Substitutions in an antibody Fv against a Rhodocyclales nucleoside phosphorylase

Target, pyrimidine/purine nucleoside phosphorylase: MTEKTLIEGVSVAKEANVYFGGKCVSHNLTLADGTRKSVGVVLPATLTFTTASPEVMEIVAGACSVRMGGDAEWRSFEAGQTFKVAGSSSFDIQVVGSPMHYVCHFG

Starting Fv: VH: EVQLVESGGGVVQPGGSLRLSCAASGFTFSLYIMHWVRQAPGKGLEWVSVIFPGGGETYYADSVKGRFSISRDDSKNSLYLQMNSLRTEDTALYYCAKDKPFSPNDPDYDPGEMDVWGQGTTVTVSS VL: QSVLTQPPSASGTPGQRVTISCSGSSSIMDNGGINWYQQLPGTAPKLLIYSNKKRPSGVPDRFSGSKSGTSASLAISGLQSEDEADYYCAAGDRRGIYVFGGGTKLTVL

Modelled complex:
Amino acid sequence: MTEKTLIEGVSVAKEANVYFGGKCVSHNLTLADGTRKSVGVVLPATLTFTTASPEVMEIVAGACSVRMGGDAEWRSFEAGQTFKVAGSSSFDIQVVGSPMHYVCHFG
Amino acid sequence: EVQLVESGGGVVQPGGSLRLSCAASGFTFSLYIMHWVRQAPGKGLEWVSVIFPGGGETYYADSVKGRFSISRDDSKNSLYLQMNSLRTEDTALYYCAKDKPFSPNDPDYDPGEMDVWGQGTTVTVSS
Amino acid sequence: QSVLTQPPSASGTPGQRVTISCSGSSSIMDNGGINWYQQLPGTAPKLLIYSNKKRPSGVPDRFSGSKSGTSASLAISGLQSEDEADYYCAAGDRRGIYVFGGGTKLTVL
């Protein structure tokens, strides 16, 4: 998964999601088997995301620091790494310098 | 318990201004999408405005664009509606309503699930 | 301007099944799920159905929703006198821009 640069055979929603005043932009994907994902970019900013379902965030390019809701500790992630977030939760994400690119997988 | 309490309603002349407030408690206000909805006497519900968390976007019904401004202060768990250039057709009971958390990566993202409402604050615009 | 159309009134007797329709353009009806709100006299609205057919906690299963094409329906089975209220369908887009139907006054005879 992390070794490939392409997600193939998907339907892409044409209208992007534009969030946080343009600091996060994403597109929803539907795979052939009905599985849903999103692909997105976070520009340099510190943002708070909430979750409905459990998520796995795959970092494709760039880097970020992440702090889970309620924690004091920041952890760093770079391309090729993932982090998991429980459903009905939150996390802070910080991107510095250059954009971070991600794939969001749902459990 | 999740609660929303509106205040700041009153009687004002056409062309006047009024600022409504909504005090929120029982949930992490800063993560939630919030709305104003109004109901003129004897009429149905009319959506007025929405605000997203995190310095996010605001949107307005065409009937109030350019006259009303929605804002929030997350440190005070408060939502506001600044109403300028008021008209008699703005007379209504104004509700504050809580939507779902802003979850941009949720593939089923569909805002507008207003599951908690206040009791409303009355605005009367008359000469 | 987007419009959701509901009949202005509906009626039934206790124990019966009543349906309330909601229709709109494909641009409204395809943007997201249809929600339904109940408003008892003198009270704030209550979310009754979301995402076309899902019920919030505490809403009895005799309330059900459905959507087909440009039409949605709220069904109330086992009608009770306390169901006498105004009912609104509603829809929005992912920006949170929202519209309510004109409302249906349900009378329980």

The site spans target strands bearing Tyr19, Arg36, Thr48 to Thr50 and Tyr102 to Phe106, plus the Phe20–Gly21 loop. Heavy-chain CDR-H3 supplies most of the starting contacts. Binder residues are marked HC (heavy chain) or LC (light chain), numbered sequentially along each; unmarked residues are the target's. Every structure and every gain, loss or tie below is computed, not measured. Each mutant is compared with the parent sequence, the best design so far.

1. The binder with HC Pro53 to Thr should bind about as avidly as the parent sequence. This CDR-H2 proline has no steady contact, and threonine only grazes Thr48. New contacts elsewhere bring no clear benefit, and the parent stays.

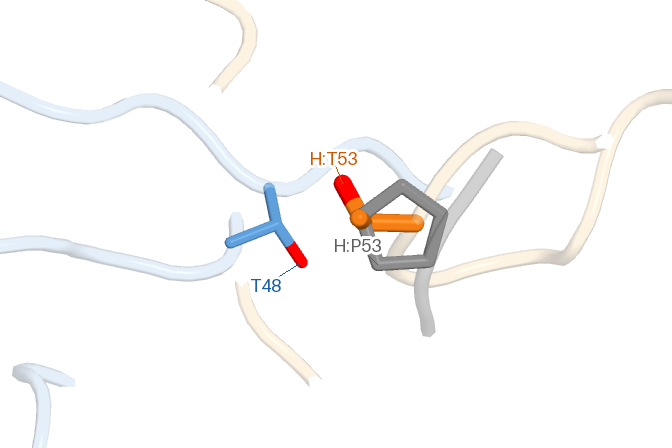
HC Pro53 to Thr near Thr48, with the old binder laid onto the new pose (old side chain gray, new orange, target residues blue). Dashes in these pictures mark polar contacts in a single prediction; the discussion ignores those that don't recur across predictions.

2. Note on HC Gly54 to Ser with HC Pro104 to Tyr: predicted affinity improves greatly. Glycine barely reaches Phe20, whereas serine hydrogen-bonds to the Thr48 backbone. In CDR-H3, tyrosine keeps proline's packing on Tyr19 and Phe49, adds Phe20, and trades a backbone bond to Tyr19 for one to Thr50. An aromatic ring plausibly suits this aromatic patch, but the pose shifts and neither substitution is isolated. Both are carried forward.

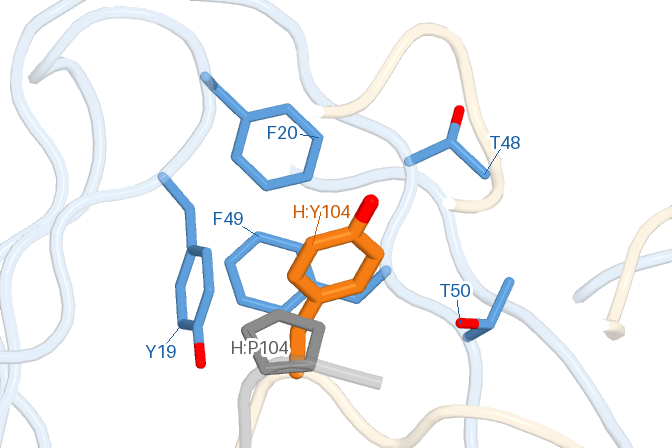
HC Pro104 to Tyr beside Tyr19, Phe20, Phe49 and Thr50.

3. HC Tyr104 to Pro with HC Asp110 to Glu seems to diminish predicted affinity sharply. Proline still touches the three aromatics, but the backbone bond to Thr50 goes, as does that from HC Ser54 to Thr48. Neither acid at HC 110 makes steady contact, so losing tyrosine is the likelier cause. Both are discarded.

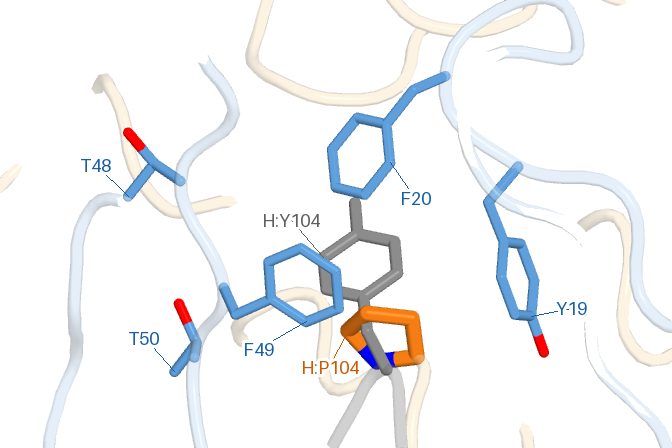
HC Tyr104 to Pro beside Tyr19, Phe20, Phe49 and Thr50.

4. The HC Asn105 to His mutant should bind less avidly than the parent sequence. Asparagine hydrogen-bonds to Glu55 and Tyr102. Histidine keeps only the second of these and adds packing on Phe49, Met57 and Phe106, while HC Asp106 loses its salt bridge to Arg36. A polar ring may be poorly satisfied in this largely hydrophobic pocket. Asparagine stays.

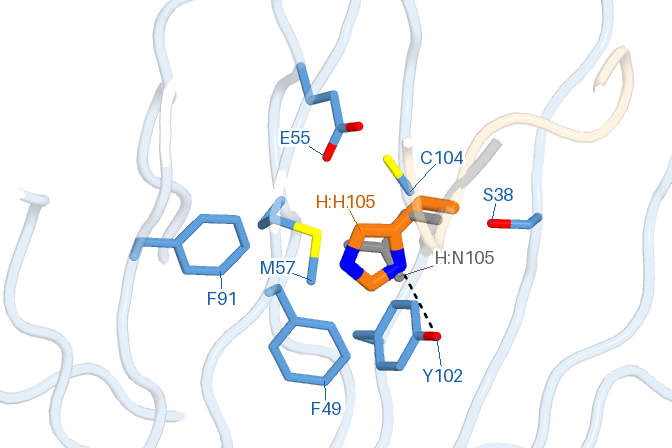
HC Asn105 to His among Phe49, Glu55, Met57 and Tyr102.

5. Note on HC Leu31 to Asn with HC Ser54 to Tyr: predicted affinity weakens greatly. The CDR-H1 leucine rests against Thr50, Ser88 and Ser89, while asparagine hardly reaches Thr50. Tyrosine lies on Thr48 and Thr50 but lacks serine's hydrogen bond. Either loss could be responsible, and neither substitution is kept.

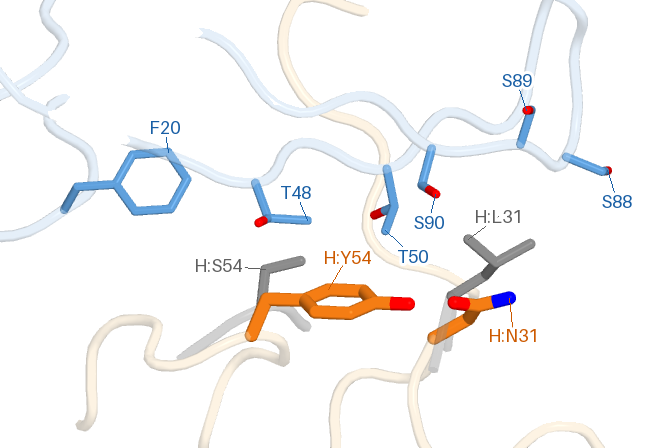
HC Leu31 to Asn and HC Ser54 to Tyr near Thr48, Thr50, Ser88 and Ser89.

6. HC Tyr104 to Phe seems to reduce predicted affinity drastically. The mutant has no reliable modelled pose to compare with tyrosine's aromatic packing. Only a hydroxyl is removed, which suggests that it matters, although the parent's contacts do not show why. Tyrosine stays.

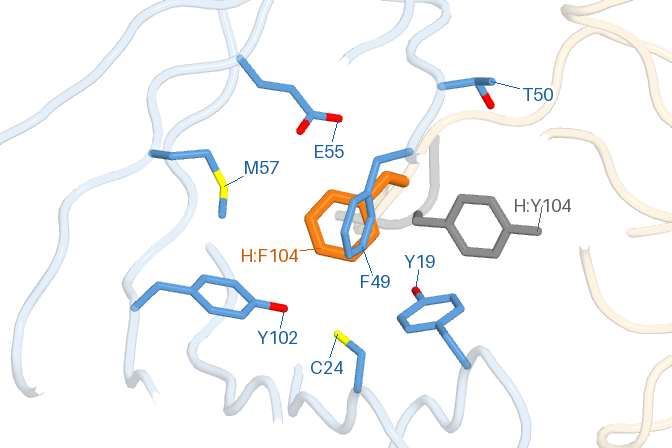
HC Tyr104 to Phe with Tyr19, Phe49, Glu55 and Tyr102.

7. With HC Pro53 to Thr, retried on the current parent sequence, the binder should bind more avidly. Proline just brushes Thr50, whereas threonine packs against it and hydrogen-bonds to it. The pose shift in mutant 2 probably brought this partner within reach, which would explain the earlier neutral result. Threonine is carried forward.

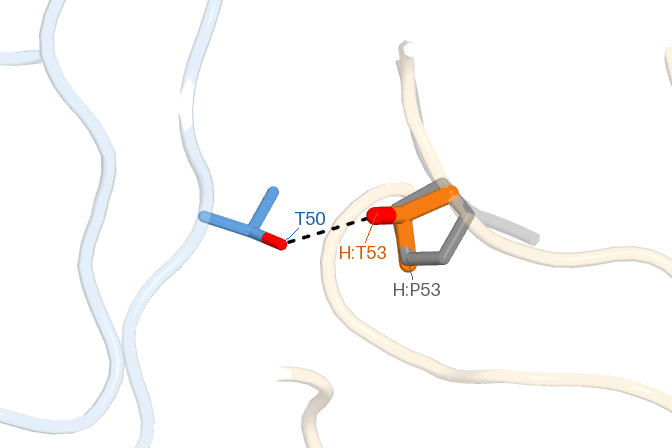
HC Pro53 to Thr beside Thr50.

8. Note on HC Thr53 to Pro with LC Arg95 to Ser: predicted affinity weakens. Proline gives up the hydrogen bond and packing at Thr50, and neither residue at LC 95 in CDR-L3 steadily touches the target. This mirrors mutant 7 and points to the lost threonine. The parent stands.

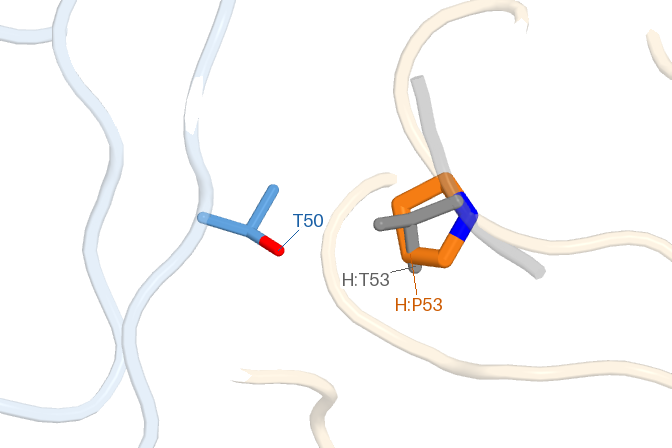
HC Thr53 to Pro beside Thr50.

9. HC Ser103 to Asn seems to leave predicted affinity intact. Both residues sit against Thr51 and Ala52. Serine's hydrogen bond to Glu55 gives way to bonds with the Ala52 and Ser53 backbone, apparently an even trade. Serine stays.

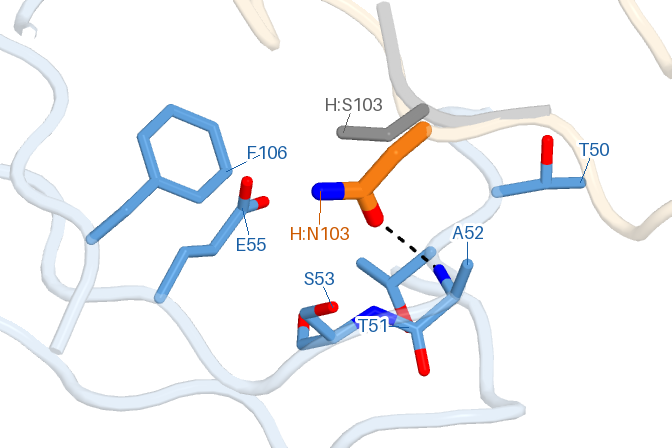
HC Ser103 to Asn near Thr51, Ala52, Ser53 and Glu55.

10. The binder with HC Ser54 to Thr and HC Asp106 to Ser should bind about as avidly as the parent sequence. Threonine preserves the hydroxyl and the bond to the Thr48 backbone, and serine touches Phe106 as aspartate does. With those contacts conserved, the tie is unsurprising. Neither is adopted.

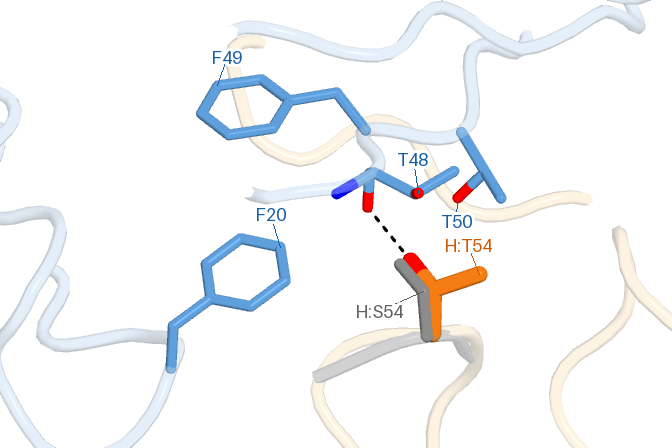
HC Ser54 to Thr near Thr48 and Thr50.

11. Note on HC Tyr104 to Asn: predicted affinity falls steeply. Asparagine hydrogen-bonds with Tyr19 and Thr50, but of the three aromatics it packs only on Phe49. Extra polar bonds apparently cannot replace tyrosine's broad coverage. The substitution is dropped.

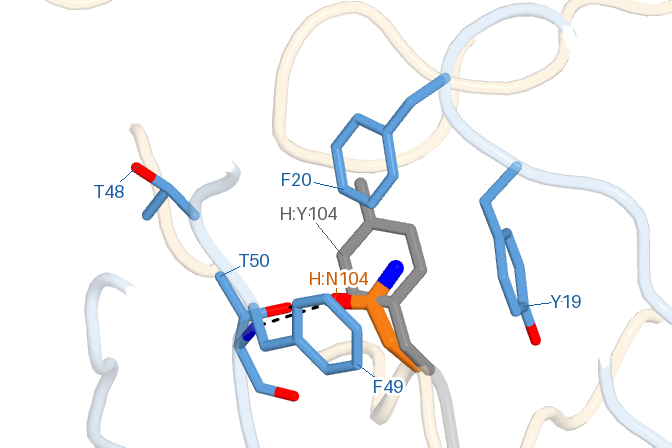
HC Tyr104 to Asn beside Tyr19, Phe20, Phe49 and Thr50.

12. HC Asn105 to Phe seems to leave predicted affinity about level. The hydrogen bond to Tyr102 disappears, the backbone bond to Ser38 persists, and packing spreads to Phe49, Glu55, Met57, Phe91 and Phe106. Hydrophobic burial may offset the lost bond, and bulk alone is unlikely to explain the histidine result. Asparagine remains.

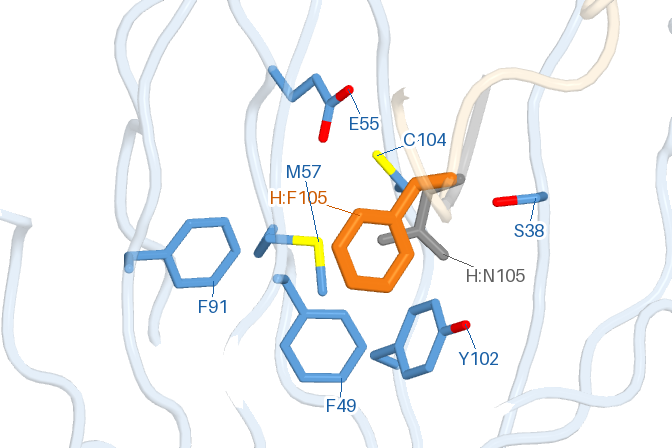
HC Asn105 to Phe among Phe49, Met57, Phe91 and Tyr102.

13. The binder with HC Pro101 to Ile and HC Asp108 to Glu should bind more avidly than the parent sequence. Isoleucine meets Ala52 as proline does, while glutamate barely reaches Arg36, aspartate's salt-bridge partner. Elsewhere, hydrogen bonds form to Tyr19, Gly21 and Ser53, and HC Thr53 loses its bond to Thr50. The substituted residues' own contacts do not explain the gain; the loop may settle differently. Both are carried forward.

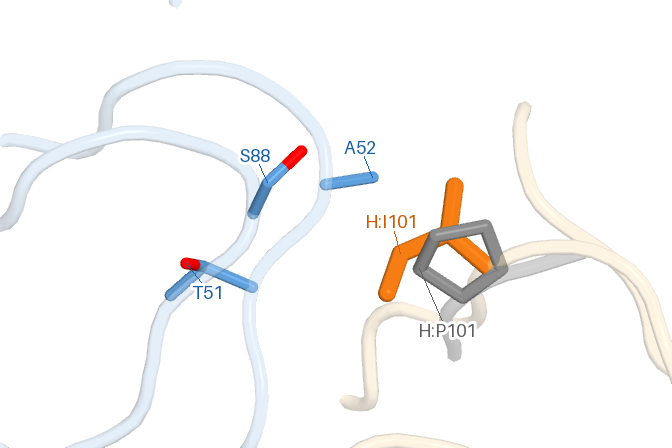
HC Pro101 to Ile near Thr51, Ala52 and Ser88.

14. Note on HC Ile101 to Leu with HC Tyr104 to Pro: predicted affinity weakens severely. No trustworthy pose emerges, so the fate of the Ala52 and aromatic contacts is unknown. Earlier mutants implicate the missing tyrosine, though leucine is untested alone. Both are discarded.

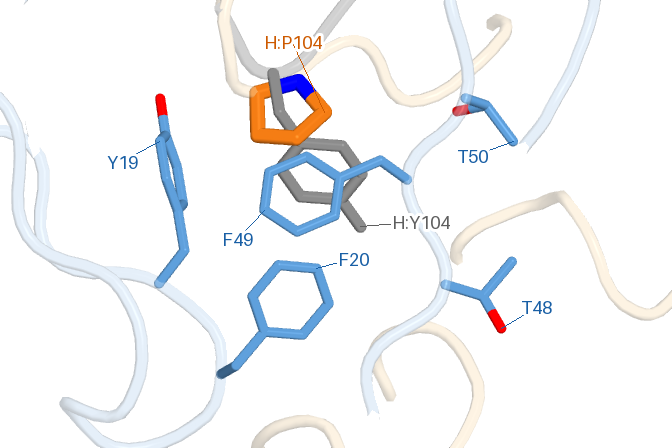
HC Tyr104 to Pro with Tyr19, Phe20, Phe49 and Thr50.

15. HC Asn105 to His with HC Asp106 to Ser seems to cut predicted affinity sharply. In the parent, these residues hydrogen-bond to Tyr102 and Ser53 respectively; the mutant cannot be placed with confidence. Histidine was unfavorable alone, and losing the aspartate may compound that. Neither is kept.

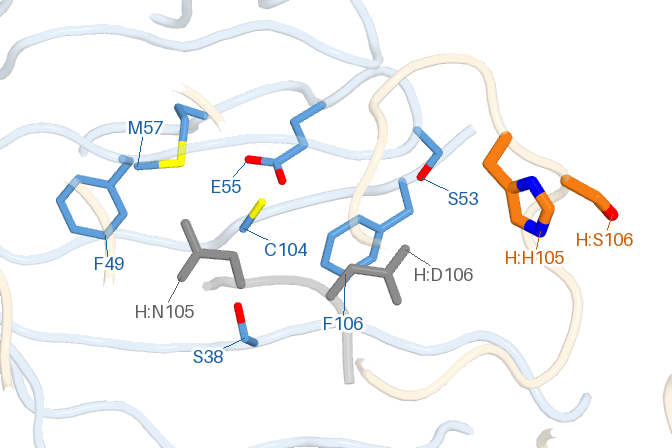
HC Asn105 to His and HC Asp106 to Ser, laid onto the earlier design's pose, near Ser38, Ser53, Glu55 and Phe106.

16. The HC Glu57 to Asp mutant should bind more avidly than the parent sequence. Both CDR-H2 acids touch Tyr19 and hydrogen-bond to the Phe20 and Gly21 backbone, and aspartate also packs on Phe20. The shorter side chain may hold this loop closer while giving up less flexibility. Aspartate is carried forward.

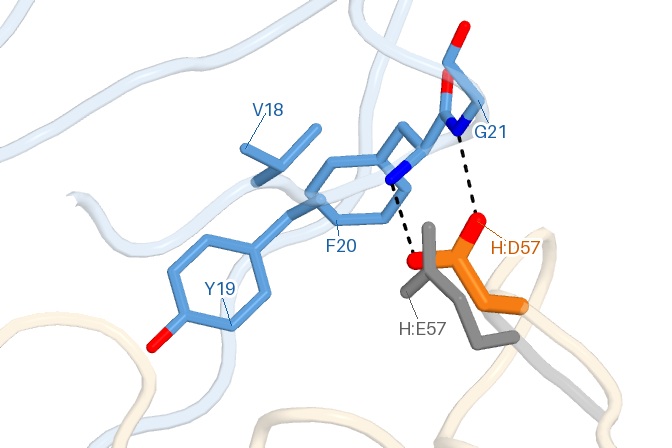
HC Glu57 to Asp beside Tyr19, Phe20 and Gly21.

17. Note on HC Tyr104 to Arg: predicted affinity drops greatly. Arginine gains a salt bridge to Glu55 and still touches Tyr19 and Phe49, but loses Phe20 and Thr50. HC Asn105 also loses its backbone bond to Ser38. A charge pair appears to be a poor exchange for tyrosine's fit, and the parent stands.

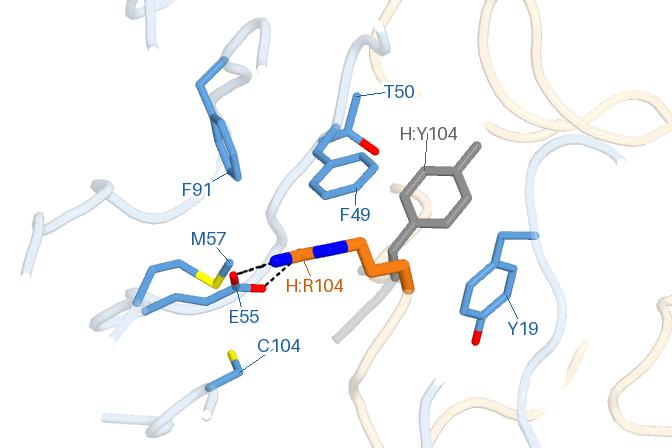
HC Tyr104 to Arg near Tyr19, Phe49, Thr50 and Glu55.

The best design overall is mutant 16, with a confidently modelled interface and far stronger predicted binding than the starting Fv. It carries HC Thr53, Ser54, Asp57, Ile101, Tyr104 and Glu108.

Final Fv: VH: EVQLVESGGGVVQPGGSLRLSCAASGFTFSLYIMHWVRQAPGKGLEWVSVIFTSGGDTYYADSVKGRFSISRDDSKNSLYLQMNSLRTEDTALYYCAKDKIFSYNDPEYDPGEMDVWGQGTTVTVSS VL: QSVLTQPPSASGTPGQRVTISCSGSSSIMDNGGINWYQQLPGTAPKLLIYSNKKRPSGVPDRFSGSKSGTSASLAISGLQSEDEADYYCAAGDRRGIYVFGGGTKLTVL

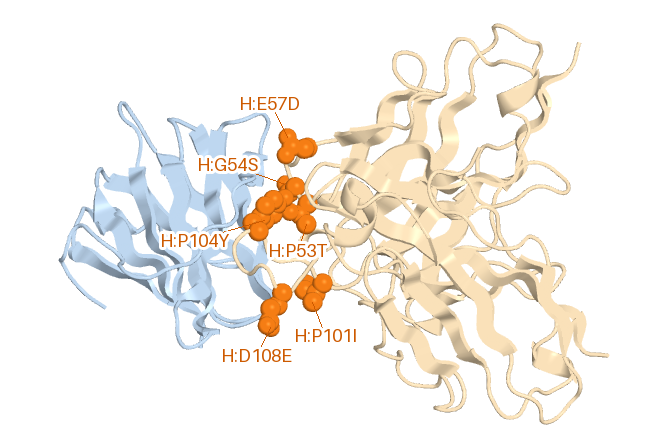
The whole final complex, with the target pale blue, the binder pale orange and side chains that differ from the start as orange spheres.

The predictions favor, above all, tyrosine at HC 104, covering Tyr19, Phe20 and Phe49 while its backbone pairs with Thr50. They also favor threonine at HC 53 against Thr50 and a short acid at HC 57 against the Phe20–Gly21 backbone. The Tyr102 pocket accepts asparagine or phenylalanine at HC 105, and serine or asparagine serves at HC 103.

Support for leucine at HC 31, a small hydroxyl residue at HC 54, and HC Ile101 with HC Glu108 comes only from paired substitutions. In the final model, HC Asp106 and HC Glu108 both form salt bridges to Arg36, although mutants 10 and 13 suggest that neither bridge is essential.

The predictions argue against histidine at HC 105, a return to proline at HC 53, and every replacement tried for HC Tyr104, even phenylalanine.